A single glycine sits in the short loop between two helices of the target. It has no side chain to offer a binder, only backbone, and acidic residues follow it closely. The target is CsoR, a copper-sensing transcriptional repressor from Bacillota.

Target sequence: MSEKHTHNHNHKNTKAVVNRLSRAIGHLEAVKKMVEEGRDCSEVLIQVSAVKSAINNIGKIILKDHIENCVVDAIETGDEEVVKQLNQAIDKFIK

Starting binder, an 89-residue minibinder: DEEEEEEEEEEEEEEDEEIRGSMKRFLPAMKEFLEALENSKGDNDEALKIFRRKFKIYAQDALRLYRRRRERRERRRKRRRKKKKKKKD

Here is the predicted structure of the unmutated complex.
């Protein structure tokens, strides 16, 4: 789908997710520069761990929004495909 | 013929009721999981792992019931086609 959003999506969290993604991207770029400059390995690992944590939190927000939007639909429609998608999304994100 | 169709309709309603029941049990497990997710500190959070496992059990149960319903309805559909073909011959 080439269009980004519809009006019935959870728009209040879309901007928060985009902002968090932008910060994580900027942070990761800084870490890349640290590696290129030969910064200390333990210093780089601390920063990689911080970016990993930020990305994980972004994933939690996305997963929570997805689950909340899909639960109502699954219960009302009884749609097997929604249950499959929820189960797969959880398996992919949380191991 | 009419009695058999009525039995099949009853079987299909029972299958739908099983799925509705499974979905009702699914909702509380979903809420527990979302609360654990919101409060978790990472992938290794023990509470998150426990509620994820519980959620998956209910999800797998629902998917099993959907698969069974689909298989049974396909068998009924094939049986009806065979009967119609034999009557015509």

The glycine is G78, followed by D79 and E80. Around it lies a greasy surface that includes I67, V71, I75, V83, I90 and I94, with positive charge at K60, K64 and K95 and negative charge at E68, E80 and D91. The binder's main elements are helix 1, a loop and helix 2. Every structure and every ranking here is computed, and no experiment stands behind them.

## Trial 1: A59I + A62L + Y66N

All three edits lie on the binder's helix 2. The model cannot place the starting design reliably, so the old contacts are unknown. Do two larger greasy side chains and a smaller polar one at 66 help?

Result: the mutant ranks level with the start, which remains the best design so far. I59 sits against the target's V71, A74 and V83, L62 reaches I75, and N66 only grazes I75. Perhaps the added greasy contact is offset elsewhere, but the contacts do not settle it.

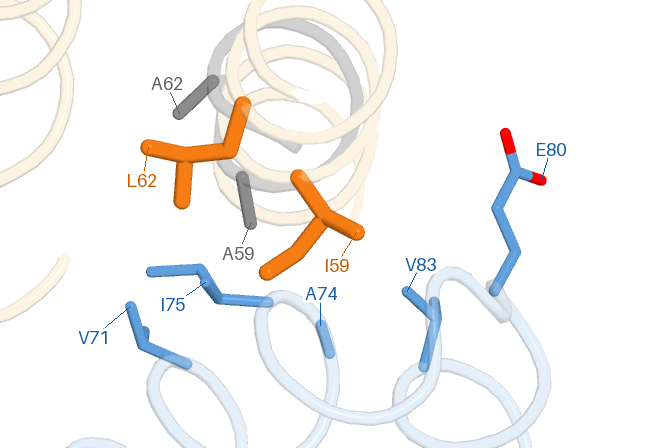
Close-up of A59I and A62L near target V71, A74, I75, E80 and V83, with the old side chains gray, the new ones orange and the target's residues blue. Throughout, dashed lines are the polar contacts of just the one model drawn; the description keeps to bonds found in a majority of the models.

## Trial 2: L27I + F55D

L27 is on helix 1 and F55 on helix 2, both without a trustworthy placement. What follows from reshaping one greasy residue and turning an aromatic one into an acid?

Result: the mutant is a poorer predicted binder, and the start is kept. There is still no reliable placement. F55D may cost greasy packing, since aspartate is small and charged, but this is inference without contacts to support it.

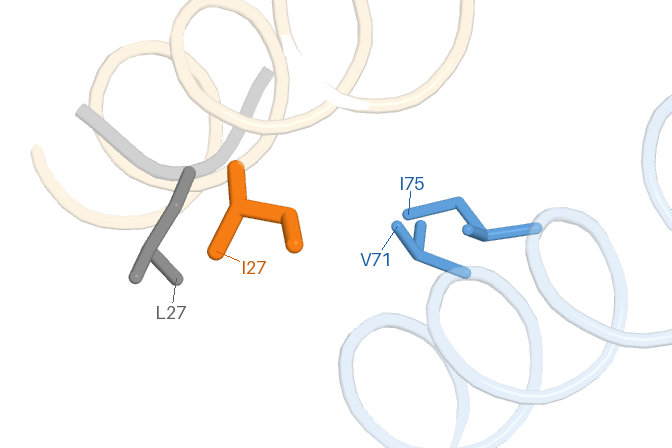
Close-up of L27I with target V71 and I75.

## Trial 3: E38R + D43Y + L48F

E38 ends helix 1, D43 is in the loop and L48 is on helix 2; their old contacts are unresolved. Can the design take a reversed charge and two new aromatic rings?

Result: it ranks worse, so the start stays in place. The new residues have no dependable contacts either, and nothing separates the three edits.

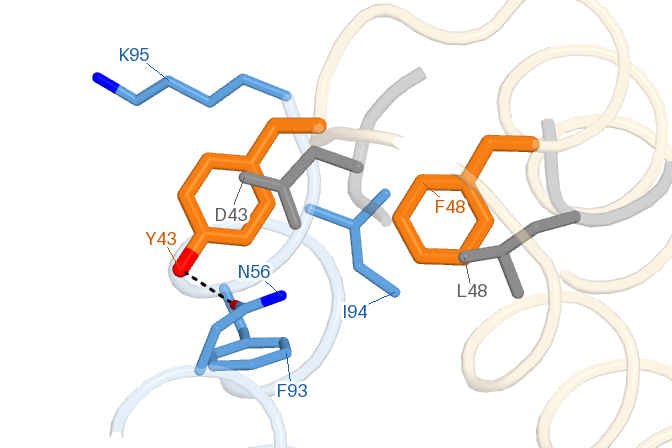
Close-up of D43Y and L48F with target N56, F93, I94 and K95.

## Trial 4: L63I + Y66D + R70I

These edits share helix 2, again with no dependable old contacts. Would a branched greasy residue, an acid and the loss of a positive charge suit the site?

Result: the mutant underperforms the start in silico and is dropped. With no reliable placement before or after, the contacts cannot say which edit matters.

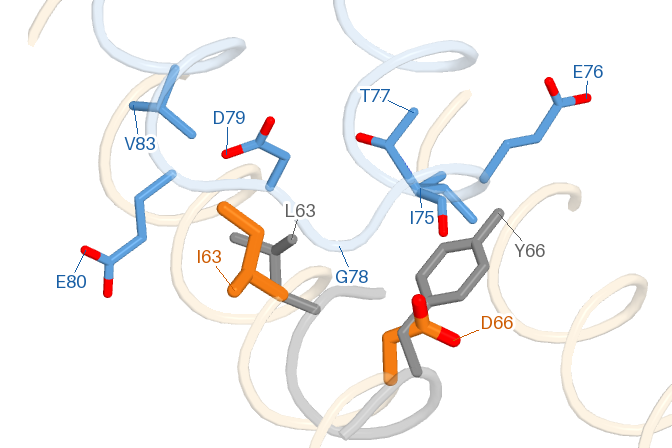
Close-up of L63I and Y66D with target I75, E76, T77, G78, D79, E80 and V83.

## Trial 5: E18K + K49Q

E18 lies early in helix 1 and K49 early in helix 2, neither with a known contact. What does swapping an acid for a base, and a base for a neutral amide, do?

Result: the mutant is a far better predicted binder and becomes the best design so far. K18 holds no lasting contact with the target, and Q49 only grazes I94. Those contacts are too slight to explain so large a gain, and the two edits are not separated.

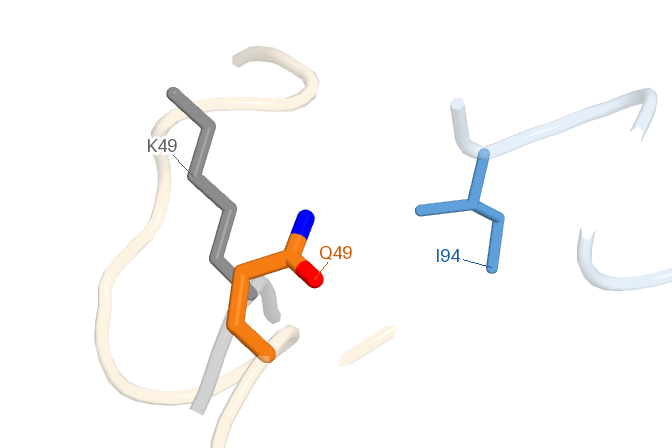
Close-up of K49Q with target I94.

## Trial 6: M30K + K56Q + R70N

In the best design so far, M30 on helix 1 packs against I67 and V72. On helix 2, K56 packs on N87 and forms a salt bridge with D91, while R70's side chain hydrogen-bonds to the backbone of T77. Can more modest polar groups do these jobs?

Result: yes, the mutant outperforms its parent in silico and is carried forward. K30 keeps I67 but leaves V72. Q56 hydrogen-bonds to both N87 and D91, and N70 keeps the T77 bond. D43 and R52 lose their packing on I94, and D43 also leaves K95. The glutamine's paired hydrogen bonds may contribute, though no edit is isolated.

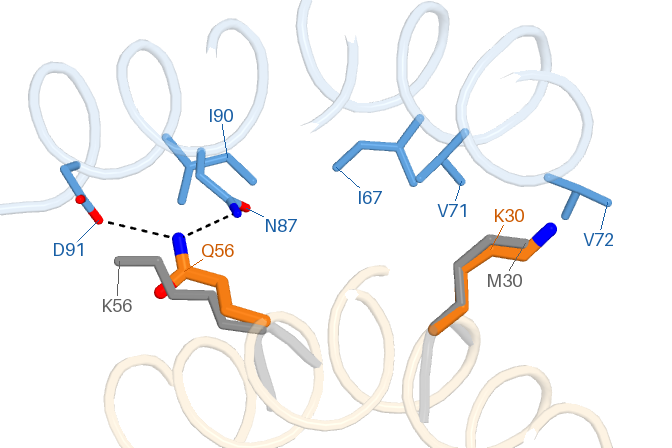
Close-up of K56Q and M30K with target I67, V71, V72, N87, I90 and D91.

## Trial 7: A62L + R67H + N70T

On helix 2, A62 grazes I75. R67 hydrogen-bonds to the backbone of G78, packs on G78 and E80, and forms a salt bridge with E80. N70 holds the backbone of T77. Is extra grease worth changing two polar residues?

Result: the mutant ranks worse, and its parent remains the best. L62 now packs on I75, as does L63, but F26 leaves V71. H67 keeps its G78 bond and packing without the salt bridge, and T70 loses T77. That lost hydrogen bond may be part of the cost.

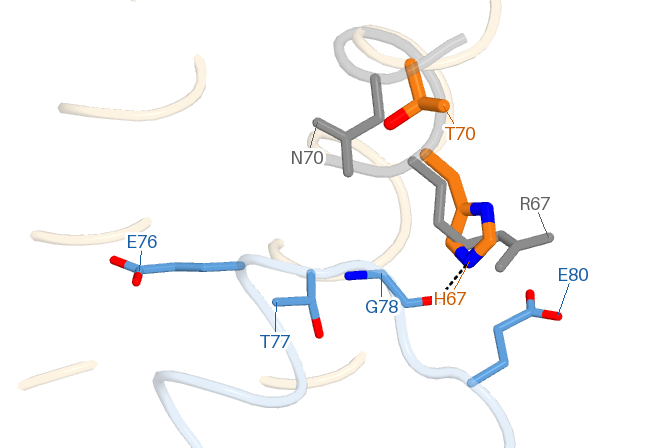
Close-up of R67H and N70T with target E76, T77, G78 and E80.

## Trial 8: R52L + R67Q

R52, on helix 2, packs on I90, forms a salt bridge with D91 and hydrogen-bonds to the backbone of I94. R67 has the G78 and E80 contacts just described. Does the interface need both arginines?

Result: the mutant ranks about level, so the best design so far is unchanged. L52 keeps only I90, and Q67 keeps G78 but not E80. F55 also loses I90. The model may be trading lost charge pairs for the lower cost of burying neutral groups, but that remains a guess.

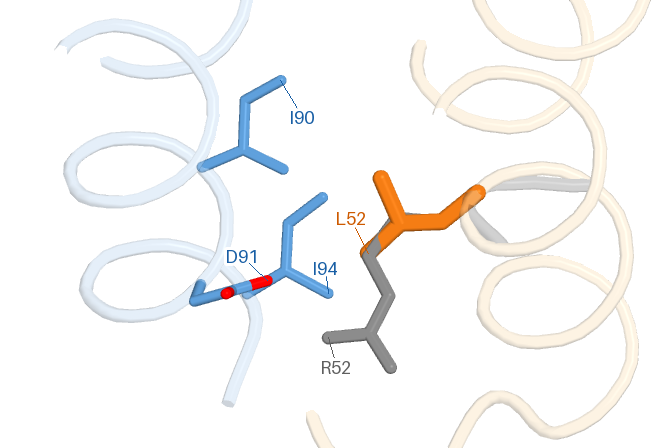
Close-up of R52L with target I90, D91 and I94.

## Trial 9: K41P + D43N

Both residues sit in the loop, and neither holds a lasting contact. Can a stiffer loop and a neutral amide find new partners?

Result: there is no clear change in predicted rank, and the parent is kept. P41 still touches nothing steadily. N43 hydrogen-bonds to N56 and to the backbone of F93, and packs on I94. New contacts, then, do not guarantee a better prediction.

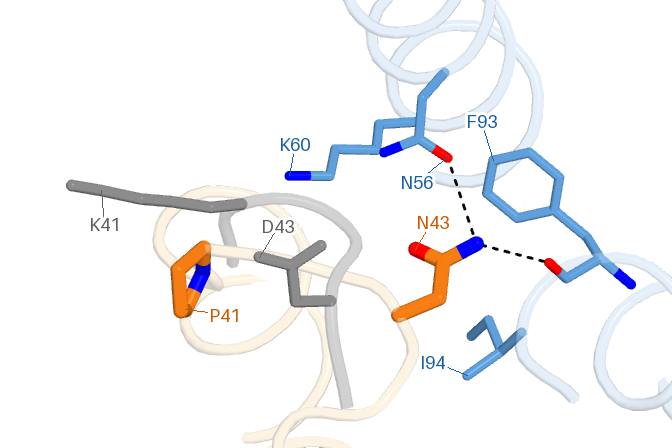
Close-up of D43N and K41P with target N56, K60, F93 and I94.

## Trial 10: D43N + Y66V

Here D43N meets an edit on helix 2, where Y66 packs on I75 and E76. Does the loop amide pay off beside a smaller greasy residue?

Result: the mutant is neither better nor worse to any clear degree, and is not carried forward. N43 again reaches the backbone of F93 and packs on I94, while V66 keeps E76 but loses I75. Valine's smaller size may explain the lost contact.

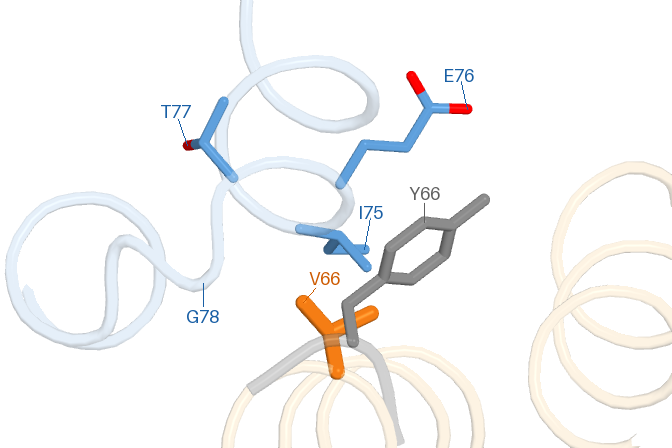
Close-up of Y66V with target I75, E76, T77 and G78.

## Trial 11: F26Y + L34K + L37F

All three are on helix 1. F26 packs on V71 and I75, and L34 on K64, I67 and E68. L37 packs on K60, L63 and I94, and its backbone hydrogen-bonds to K60. How much polarity and bulk does this face accept?

Result: the mutant is a far poorer predicted binder, and its parent stands. Y26 keeps both contacts. K34 gains a salt bridge with E68 but no longer packs on K64, and F37 touches more residues yet loses the backbone bond. Placing lysine near K64 may add repulsion, though the edits came together.

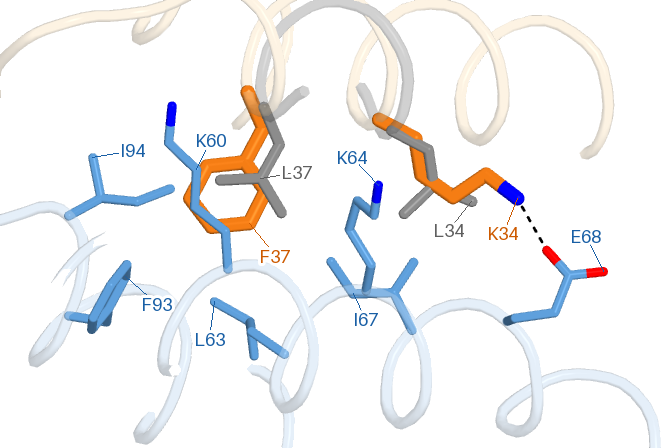
Close-up of L37F and L34K with target K60, L63, K64, I67, E68, F93 and I94.

## Trial 12: S40D + L48F + A59Q

In the loop, S40 hydrogen-bonds to K60 through both backbone and side chain. On helix 2, L48 packs on I94 and A59 grazes I75. Could an acid near K60 help alongside a ring and an amide?

Result: the mutant ranks far worse and is set aside. The model no longer places it reliably, so no new contacts can be read. Charge alone would favor an acid near K60, so the reason remains open.

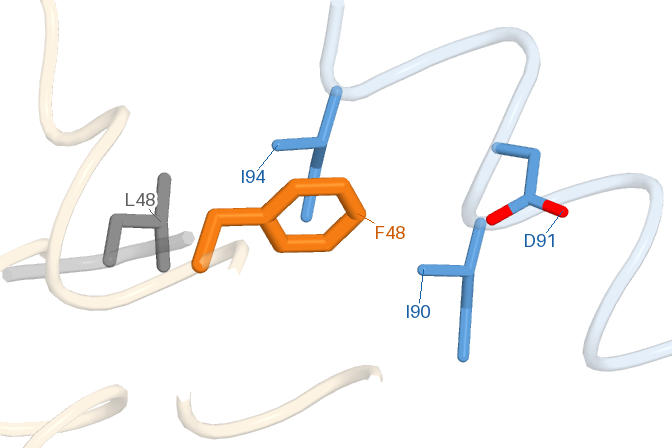
Close-up of L48F with target I90, D91 and I94.

## Trial 13: L37I + L63Q

L37 has the K60, L63 and I94 contacts seen above, and L63 on helix 2 packs on G78, E80 and V83. Can an amide replace leucine beside the glycine loop?

Result: the mutant underperforms in silico, and the best design so far holds. I37 loses its backbone bond and I94 but gains K64. Q63 touches more of the loop and hydrogen-bonds to the backbone of G78. Burying a polar amide against greasy V83 may offset that gain.

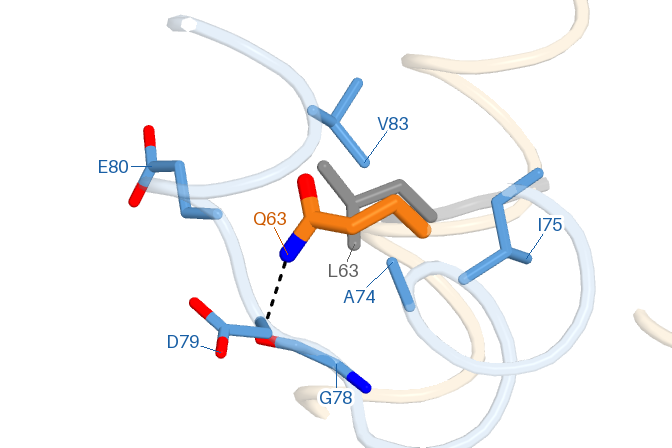
Close-up of L63Q with target A74, I75, G78, D79, E80 and V83.

## Trial 14: Q56V + Y66L

Q56 hydrogen-bonds to N87 and D91 and packs on N87; Y66 packs on I75 and E76. What if both become purely greasy?

Result: the mutant is a far poorer predicted binder and goes no further. V56 keeps only the N87 packing, while L66 keeps both of its contacts. F55 leaves I90, and R67 loses its bond to G78. Valine cannot replace the glutamine's side-chain hydrogen bonds, a likely part of the loss.

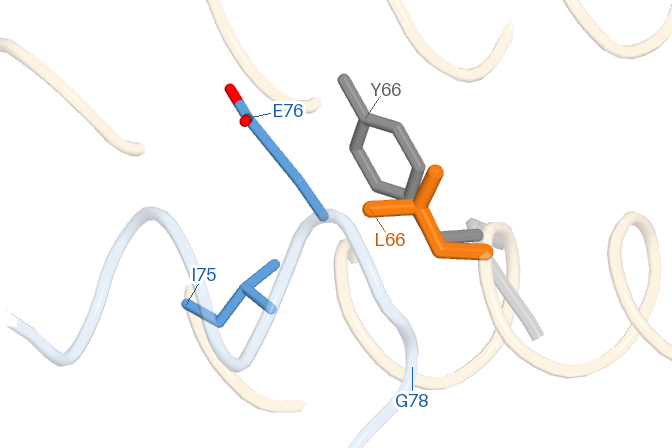
Close-up of Y66L with target I75, E76 and G78.

## Trial 15: L37I + L48F + L63V

These positions pack on K60, L63 and I94 (L37), on I94 (L48), and on G78, E80 and V83 (L63). Can one greasy shape stand in for another?

Result: the mutant ranks about the same, so its parent is retained. I37 keeps the backbone bond to K60, F48 keeps I94, and V63 adds I75 and D79. Q56 gains a bond to the backbone of N87 and A62 packs on I75, but R67 loses its G78 bond. Preserved greasy character may explain the tolerance.

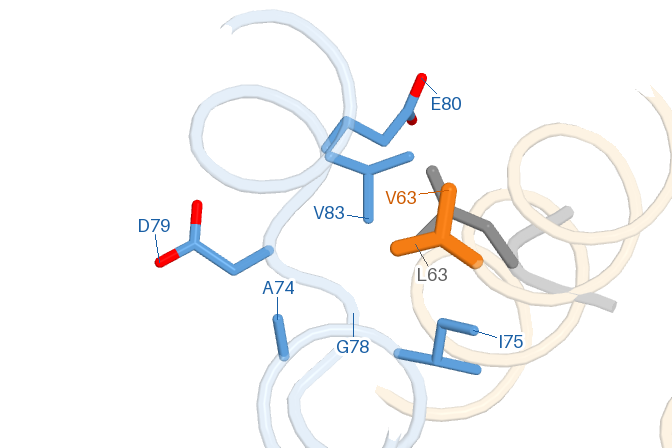
Close-up of L63V with target A74, I75, G78, D79, E80 and V83.

## Trial 16: M23P + E38K + L63T

On helix 1, M23 grazes V72 and I75, while E38 forms a salt bridge with K64 and a backbone hydrogen bond to K60. L63 packs as before. What do a proline, a reversed charge and a small polar residue do?

Result: the mutant ranks worse and is not kept. P23 makes no lasting contact, K38 only grazes K60, and T63 keeps its neighbors and adds D79. Q56 gains contacts, but F26 leaves V71 and R67 stops packing on G78. A lysine facing K60 and K64 probably meets repulsion.

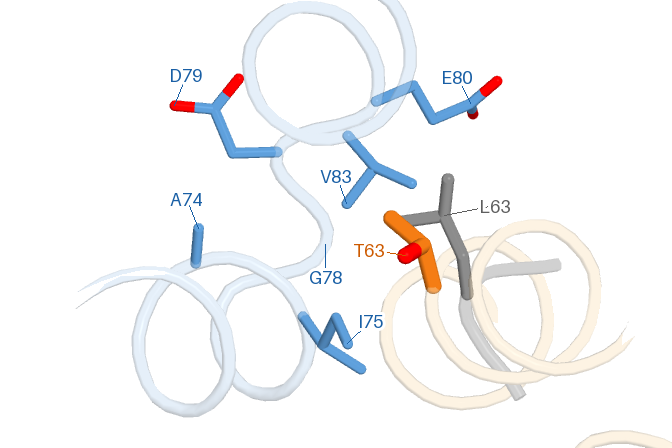
Close-up of L63T with target A74, I75, G78, D79, E80 and V83.

## Trial 17: I19V + E32L + Y66V

I19 and E32 on helix 1 have no lasting target contact; Y66 packs on I75 and E76. Does trimming or greasing these positions matter?

Result: the mutant performs about equally in silico, and the best design so far is unchanged. V19 and L32 still make no steady contact, and V66 keeps both of its partners, which fits the small effect.

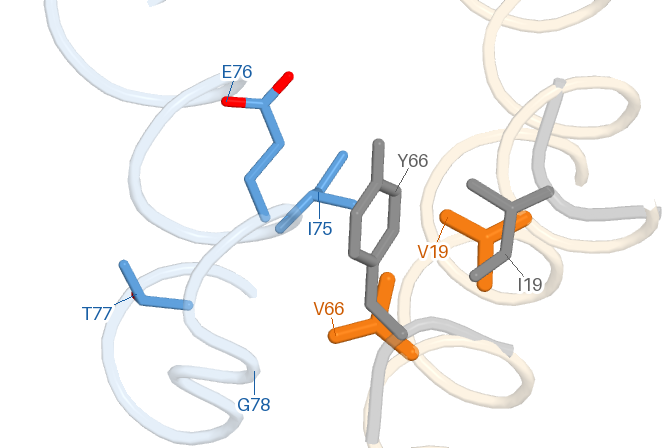
Close-up of Y66V and I19V with target I75, E76, T77 and G78.

## The overall best

The best design is the trial 6 mutant, which carries E18K + K49Q + M30K + K56Q + R70N. It ranks far better than the start, with a confidently predicted interface.

Final binder: DEEEEEEEEEEEEEEDEKIRGSMKRFLPAKKEFLEALENSKGDNDEALQIFRRKFQIYAQDALRLYRRRNERRERRRKRRRKKKKKKKD

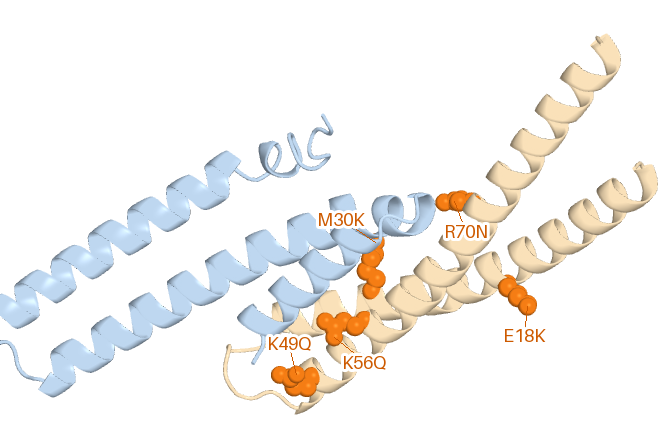
The whole final complex, with the target pale blue, the binder pale orange and the side chains that differ from the start shown as orange spheres.

## What this target wants from a binder

The predictions favor a greasy core. F26, F33, L34, L37, L48, F55 and L63 pack around I67, V71, I75, V83, I90 and I94. Position 63 tolerates valine in one combination, while mutants with glutamine or threonine there rank worse. Lysine at 34 appears only in a far poorer mutant, so it is best avoided, with some doubt.

Around that core, polar groups need matching partners. An acid at 38 suits K60 and K64, and both mutants that put a positive charge there rank worse. Glutamine at 56 suits N87 and D91, and asparagine at 70 holds the backbone of T77. S40 bonds to K60, and the one mutant that changes it falls far behind.

Other positions are more forgiving. R52 and R67 form salt bridges, yet losing both together leaves the ranking level. Valine at 66 is neutral twice, and asparagine at 43 gains contacts without a better ranking. Contact counts alone are a poor guide: the predictions favor keeping the greasy core and matching charge before adding more touches.